Q: The target is a bacterial nucleotidyl transferase of the AbiEii/AbiGii toxin family.

Target sequence: MLKEISIKVNKILNSKKVDYFIIGRIAVACWGNPVTTLNMDIVISIKKGLEELLDEFAKVGFKFEKERTYKKLMDGKPAKLWYKEDFSIDLRIVRFTIDFESLSSAKKIKIWNNEWKIAAPEELIIYKLGSAKSRDWEDIKSILRNKTIKLDWDRMEYLAKTLQDEFEKNFLKKYEKLRNMRGNY

Starting minibinder: MPEYDPENAELMIEREDDDGNTVQILAFDGKNKDGNPVTVYIYIIYDPDGTELEREYYEELKQ

In silico complex, binder last:
Amino acid sequence: MLKEISIKVNKILNSKKVDYFIIGRIAVACWGNPVTTLNMDIVISIKKGLEELLDEFAKVGFKFEKERTYKKLMDGKPAKLWYKEDFSIDLRIVRFTIDFESLSSAKKIKIWNNEWKIAAPEELIIYKLGSAKSRDWEDIKSILRNKTIKLDWDRMEYLAKTLQDEFEKNFLKKYEKLRNMRGNY
Amino acid sequence: MPEYDPENAELMIEREDDDGNTVQILAFDGKNKDGNPVTVYIYIIYDPDGTELEREYYEELKQ
């Protein structure tokens, strides 16, 4: 079921030549501990054709209210599209500096034998700092423990400083906590 | 250690690491030591010649 719907999503994004990257638990599966999820978090860059993109998702069986979804996306808010009763995608349009950085740094990875653009591990960690729930810290730790990944800590510091300027005062404090964990891994 | 049938393993994720090795994550259904259903993951690293360098197992309880 997850494989079937992921193939449909992949075809839609590629056929519409959408610039995008995947974050969230699918990206964690790529860089941290393997996990299975029923949700796909997609950040897209799209200047024209958003209505047509939404029409393609509707054609393959995604359920959502089109007019409301369009307005949410254009207002910079995430929108959820449901497939059957248990799978969903969370869509949003690029908005923050880290989003534009991620478009350029995204890694091409095969998932179920299809190529996907996945947020780089540095950006994924910094996105997780933004929400910083206990699960987010567990996901970060699993990435830090991954010996197949060499993290660019200077780049992560840059990203954290950028988000501090755009968002929350406490982002550099969260980054300092992250940097203190570096020696544990 | 979960009980598993290797014939049910499917390639979930494939990528390269920075040294040119291939990282594969296989997934399949199994049971943990208490008999509860889990997803078992095999994380495998192959060198560029195809020789297995490392193998790790993970499990996740099914919902």

A: Every structure and outcome here is inferred by computation, not measured.

Q: Is the binder mutant D5S+Y41F+Y58F a predicted gain, loss or neutral change?

A: A gain, and it becomes the baseline. On strand 3, Phe41 gives up tyrosine's hydrogen bonds to target Thr36 but packs against the loop formed by Pro34, Val35 and Thr36. On strand 4, Phe58 still rests on target Asn33 and Pro34, while Ser5 makes no lasting contact. The loop may suit nonpolar rings, though no single mutation can take the credit.

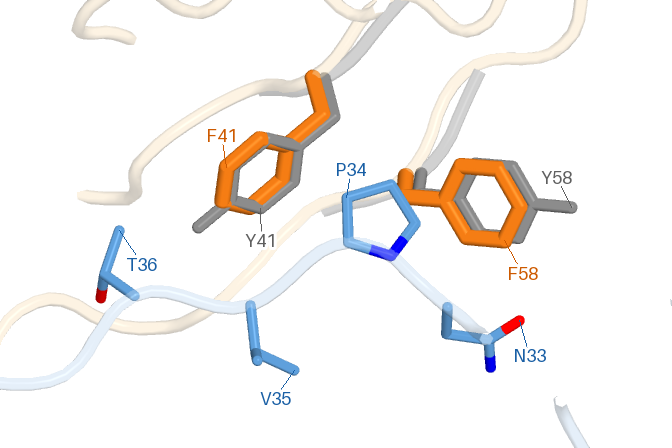
Y41F+Y58F beside target residues Asn33 to Thr36, with old side chains gray, new ones orange and target residues blue. In every panel, a dashed line is a polar contact in that particular model; a bond that most other predictions lack is treated as absent in the text.

Q: Is the predicted effect of E10D+L11F+V23I on affinity positive, negative or null?

A: Strongly negative. On strand 1, the shorter Asp10 loses the salt bridge to target Lys3. Phe11 gains packing on target Ile111 and Trp112, and Ile23 stays against Thr148, but binder Met12, Tyr43 and Ile45 all lose packing, suggesting a shifted fit.

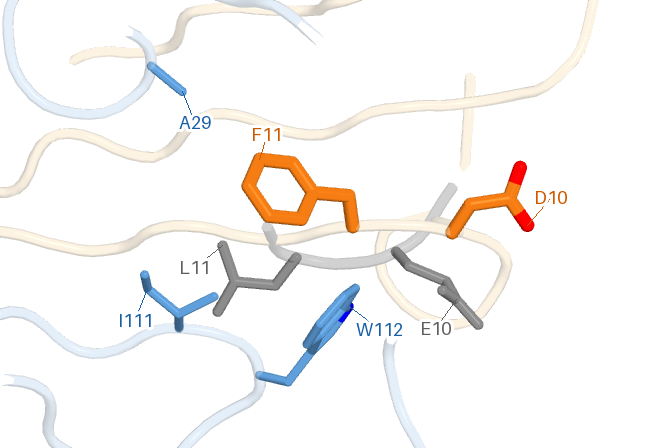
L11F+E10D near target Ile111 and Trp112, with the old binder laid onto the new pose.

Q: What does M12L+I13F+Y43A do to modelled binding?

A: It weakens it greatly, leaving no reliable pose. In the baseline, Met12 lies against target Trp112, Ile13 against Ala29, Cys30 and Ile111, and Tyr43 against Pro34. Phenylalanine may be too bulky at 13, but the three effects cannot be separated.

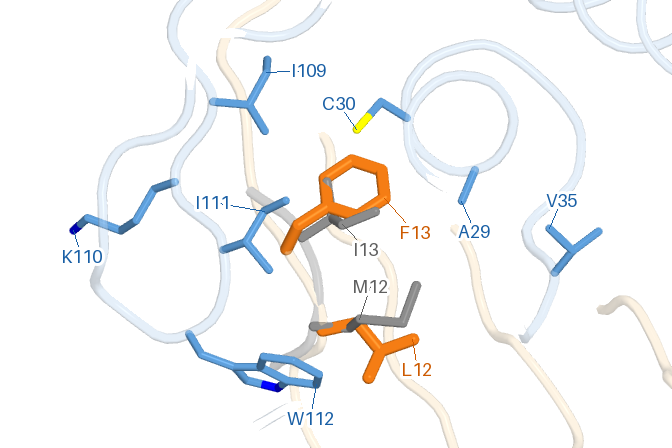
I13F+M12L near target Ala29, Cys30, Ile111 and Trp112.

Q: What would you anticipate from M12Y alone?

A: A predicted improvement, so it joins the baseline. Tyr12 keeps methionine's backbone hydrogen bond and packing with target Trp112. Its ring also reaches target Ala29 and Ile111, and it hydrogen-bonds to the backbone of Val35. The larger, flat side chain probably fills this mostly hydrophobic space better.

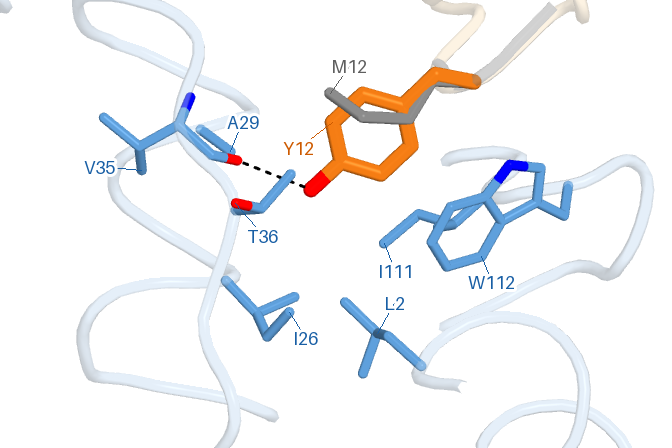
M12Y among target Ala29, Val35, Ile111 and Trp112.

Q: Does A27L+F28T+E60Q damage the predicted interface?

A: No, it likely benefits binding, and all three mutations carry forward. Like glutamate, Gln60 on strand 4 packs on target Val35 and hydrogen-bonds to Thr36. On strand 2, Leu27 just grazes target Thr36 and Trp112, and Thr28 has no stable contact. Binder Tyr12 trades packing on Ala29 for Thr36. These small shifts do not clearly explain the gain.

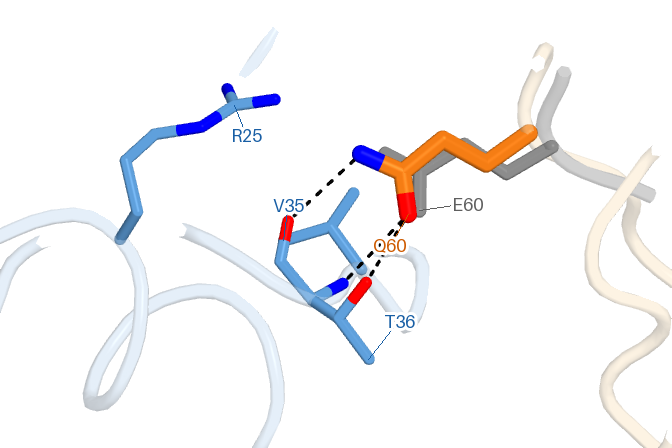
E60Q beside target Arg25, Val35 and Thr36.

Q: In which direction does L11F+I13R+Q60N push predicted binding?

A: Sharply downward, with no dependable placement of the binder. Arg13 would bring a charge into the nonpolar patch of target Ala29, Cys30 and Ile111, a plausible cause. Asn60 may also fall short of target Thr36, and Phe11 adds bulk where leucine only brushed Trp112.

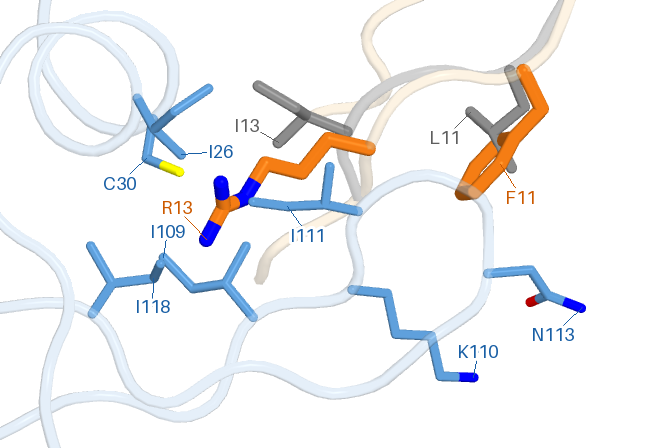
I13R+L11F near target Cys30 and Ile111, with the mutant laid onto the baseline's pose.

Q: How would you label F41T: predicted gain, loss or neutral?

A: A loss. Phe41 covers target Pro34, Val35 and Thr36, whereas Thr41 reaches only Pro34. Although binder Leu27 now packs on Thr36, Tyr12 and Gln60 lose contacts with that loop. The ring seems both to cover the loop and to support its neighbors.

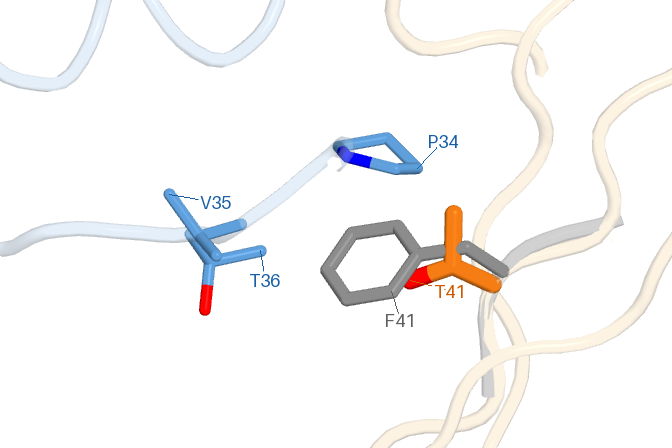
F41T beside target Pro34, Val35 and Thr36.

Q: What is the predicted effect of E10M+E14I+R15K on affinity?

A: Negative. Uncharged Met10 still packs on target Trp112 but cannot form the salt bridge to Lys3. Lys15 keeps arginine's contacts with target Cys30 and Ile109, yet loses Trp31 and the hydrogen bond to Thr148. Ile14 keeps the backbone pairing with target Lys110 and adds packing there, apparently too little to compensate.

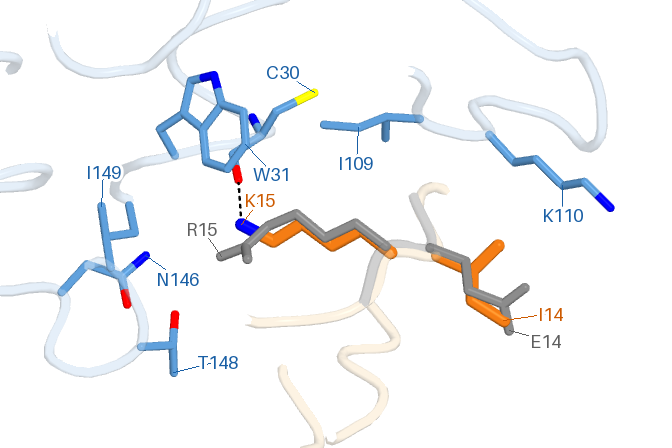
R15K+E14I near target Cys30, Trp31, Lys110 and Thr148.

Q: What does L11M do to predicted binding?

A: Nothing notable, and the baseline stays. Leucine and methionine both only skim target Trp112, so the swap changes little at the interface.

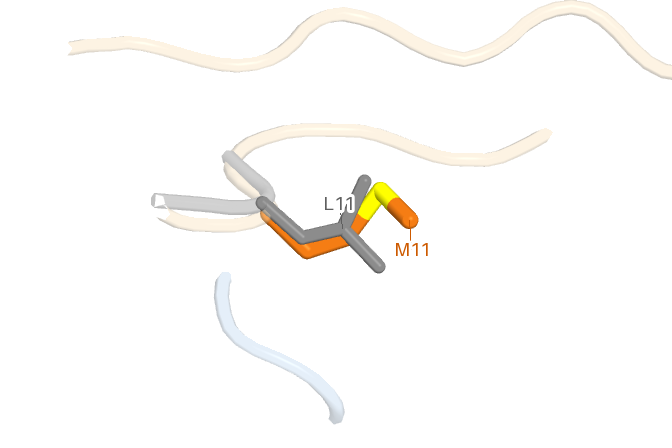
L11M, with no target residue close enough to be drawn.

Q: What outcome would you expect from M1L+T51V+E54D?

A: Essentially no predicted change, so the baseline stands. Binder positions 1 and 51 lie in loops and 54 on strand 4, and none has a persistent target contact before or after.

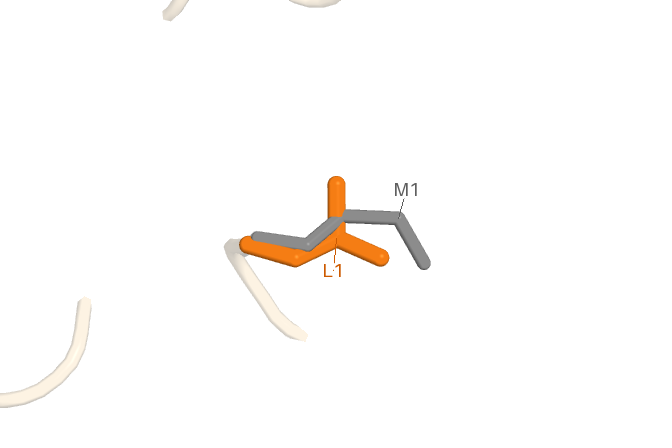
M1L, with no target residue within drawing range.

Q: Would Y43Q harm the modelled interface?

A: No, binding likely holds, though the baseline keeps tyrosine. On strand 3, Tyr43 packs on target Pro34 and hydrogen-bonds to Asn146. Gln43 does neither, so those contacts appear dispensable.

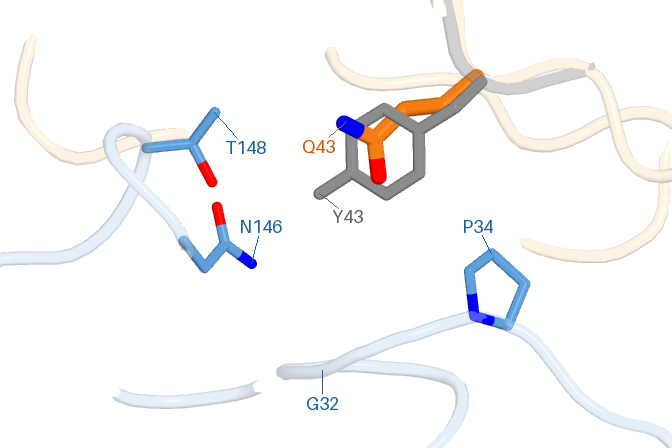
Y43Q near target Pro34, Asn146 and Thr148.

Q: Which way does R15E+V23F+F41W move predicted binding?

A: Steeply downward, and no trustworthy pose emerges. Glu15 reverses the charge of the arginine that donates a hydrogen bond to the backbone of target Cys30. Phe23 and Trp41 add bulk where the baseline already meets target Thr148 and the Pro34 loop. Any of the three could be responsible.

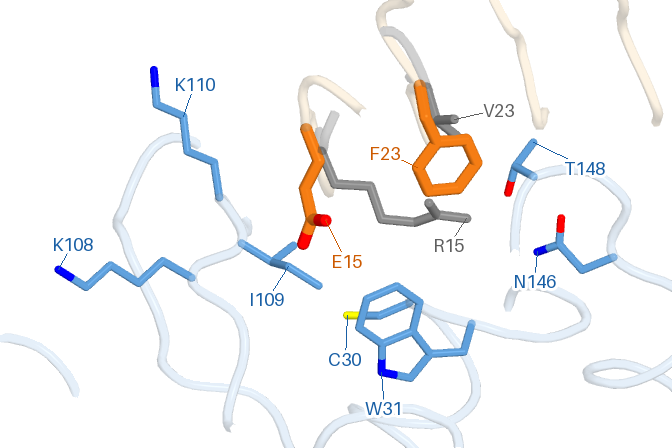
R15E+V23F near target Cys30, Trp31 and Thr148, with the mutant laid onto the baseline's pose.

Q: Is Y12F predicted to be a gain, a loss or neutral?

A: Neutral, and Tyr12 stays. Phe12 loses the hydrogen bond to target Val35 and the packing on Thr36, but keeps Ile111 and Trp112 and picks up Ala29. This suggests that tyrosine's advantage over methionine comes mainly from its ring rather than its hydroxyl.

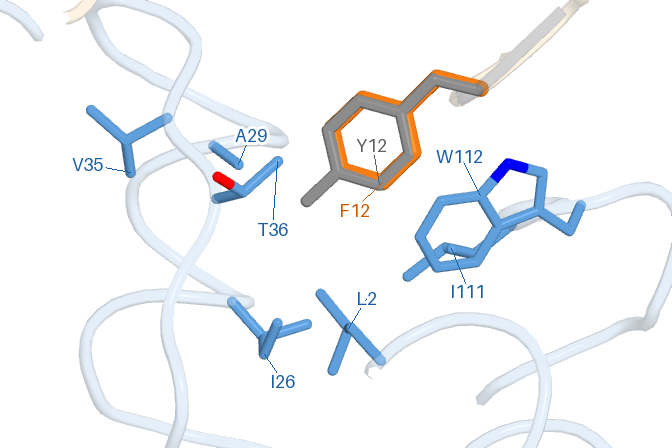
Y12F among target Ala29, Val35, Ile111 and Trp112.

Q: Is the computed effect of R15M+D17E+F58L positive, negative or null?

A: Strongly negative. Met15 packs on target Cys30, Trp31 and Ile109 but makes neither of arginine's hydrogen bonds. Glu17 swaps packing on target Thr148 for a hydrogen bond, Leu58 loses Asn33, and binder Val23 and Tyr43 lose their contacts. Greasy packing alone may be insufficient at 15, though that mutation is not isolated.

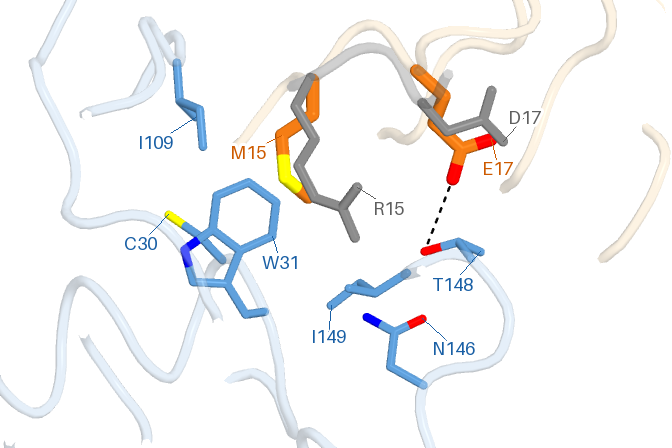
R15M+D17E near target Cys30, Trp31, Ile109 and Thr148.

Q: What does L11N+Y12H+L27K do to predicted binding?

A: It weakens it severely, and the binder's position becomes uncertain. His12 is smaller and more polar than the ring that sits against target Ile111 and Trp112, while Asn11 and Lys27 replace leucines at the fringe of Trp112. So much polarity probably suits this hydrophobic area poorly.

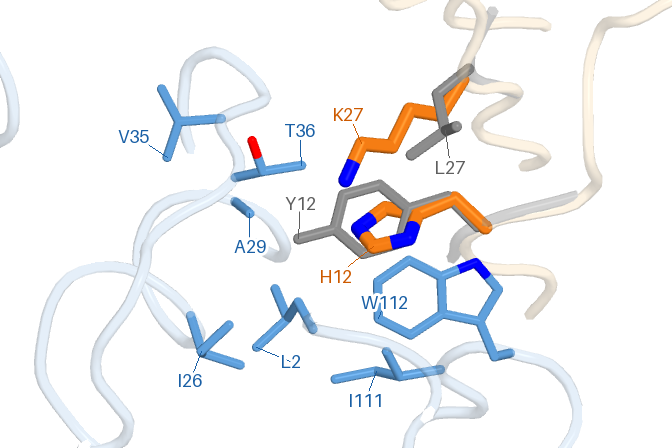
Y12H+L27K near target Thr36, Ile111 and Trp112, with the mutant laid onto the baseline's pose.

Q: If you tried F58E, what would you anticipate?

A: A predicted decline. Phe58 lies against target Asn33 and Pro34, whereas Glu58 hardly reaches Pro34. A flexible, charged side chain is likely a poor substitute for a flat face against proline.

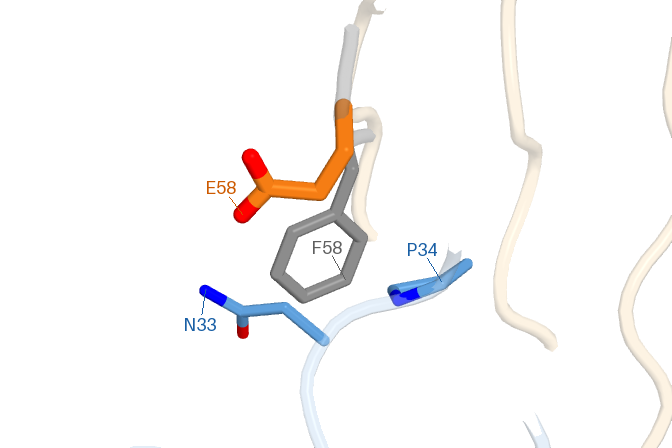
F58E beside target Asn33 and Pro34.

Q: Does E10D+Y12W+F58M damage the predicted interface?

A: Yes, binding likely suffers. Here Asp10 keeps the salt bridge to target Lys3, so shortening that side chain need not break it. Trp12 packs on target Ala29 and Trp112 but loses Val35, Thr36 and Ile111, and binder Ile13 also loses Ile111. Tryptophan may be too large, though Met58 also gives up target Asn33.

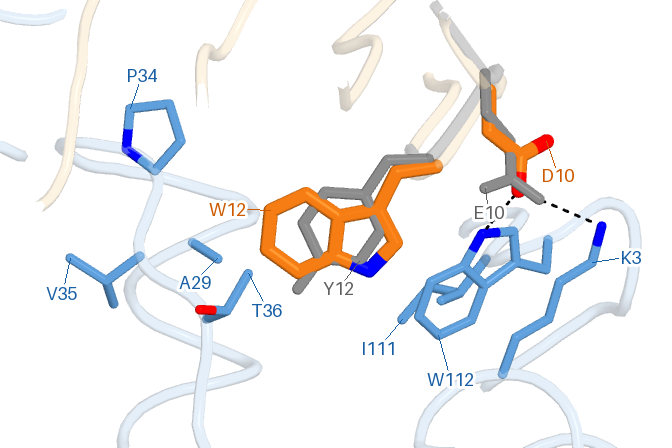
Y12W+E10D near target Lys3, Ala29, Ile111 and Trp112.

Q: In which direction does Y43M push predicted binding?

A: Nowhere; it stays put, as does the baseline. Met43 keeps the packing on target Pro34 and drops the hydrogen bond to Asn146, which again seems to matter little.

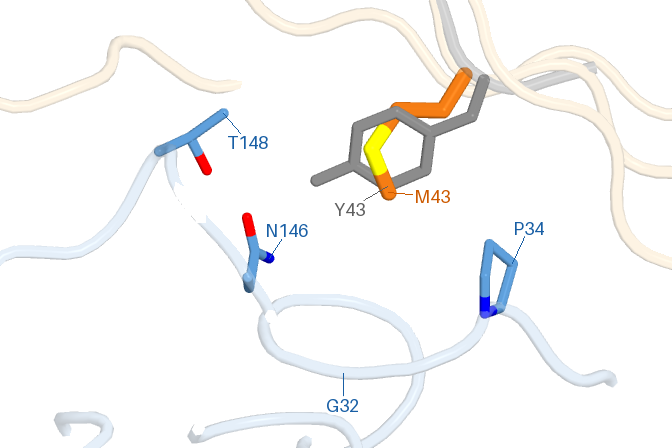
Y43M near target Pro34, Asn146 and Thr148.

Q: Which design comes out best overall?

A: The one carrying D5S+M12Y+A27L+F28T+Y41F+Y58F+E60Q. It is predicted to bind far better than the start, with a confidently modelled interface.

Final sequence: MPEYSPENAELYIEREDDDGNTVQILLTDGKNKDGNPVTVFIYIIYDPDGTELEREYFEQLKQ

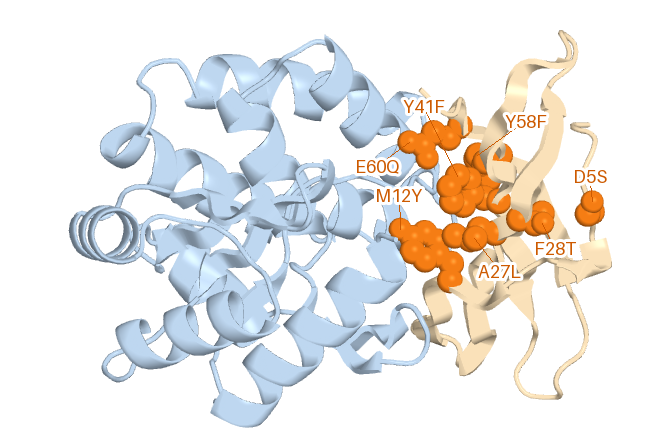
The final complex, with the target pale blue, the binder pale orange and side chains that differ from the start as orange spheres.

Q: What does this target want from a binder?

A: The predictions favor a strand that pairs with the backbone of target Lys110 and Trp112 through binder positions 14 and 12, with aromatic rings at key spots. Single mutations support tyrosine or phenylalanine at 12, against target Ile111 and Trp112, and phenylalanine at 41 and 58, over the Pro34 loop.

Less certainly, since the evidence comes from combined mutations, they favor Glu10 opposite target Lys3, a compact hydrophobic Ile13 against Ala29, Cys30 and Ile111, Arg15 hydrogen-bonding to Cys30 and Thr148, and Gln60 reaching Thr36. Binder position 43 tolerates glutamine or methionine, and 11 tolerates methionine.

The changes to avoid are a small polar residue at 41 and an acid at 58, and probably also bulk or charge at 13, histidine or tryptophan at 12, and any replacement of Arg15.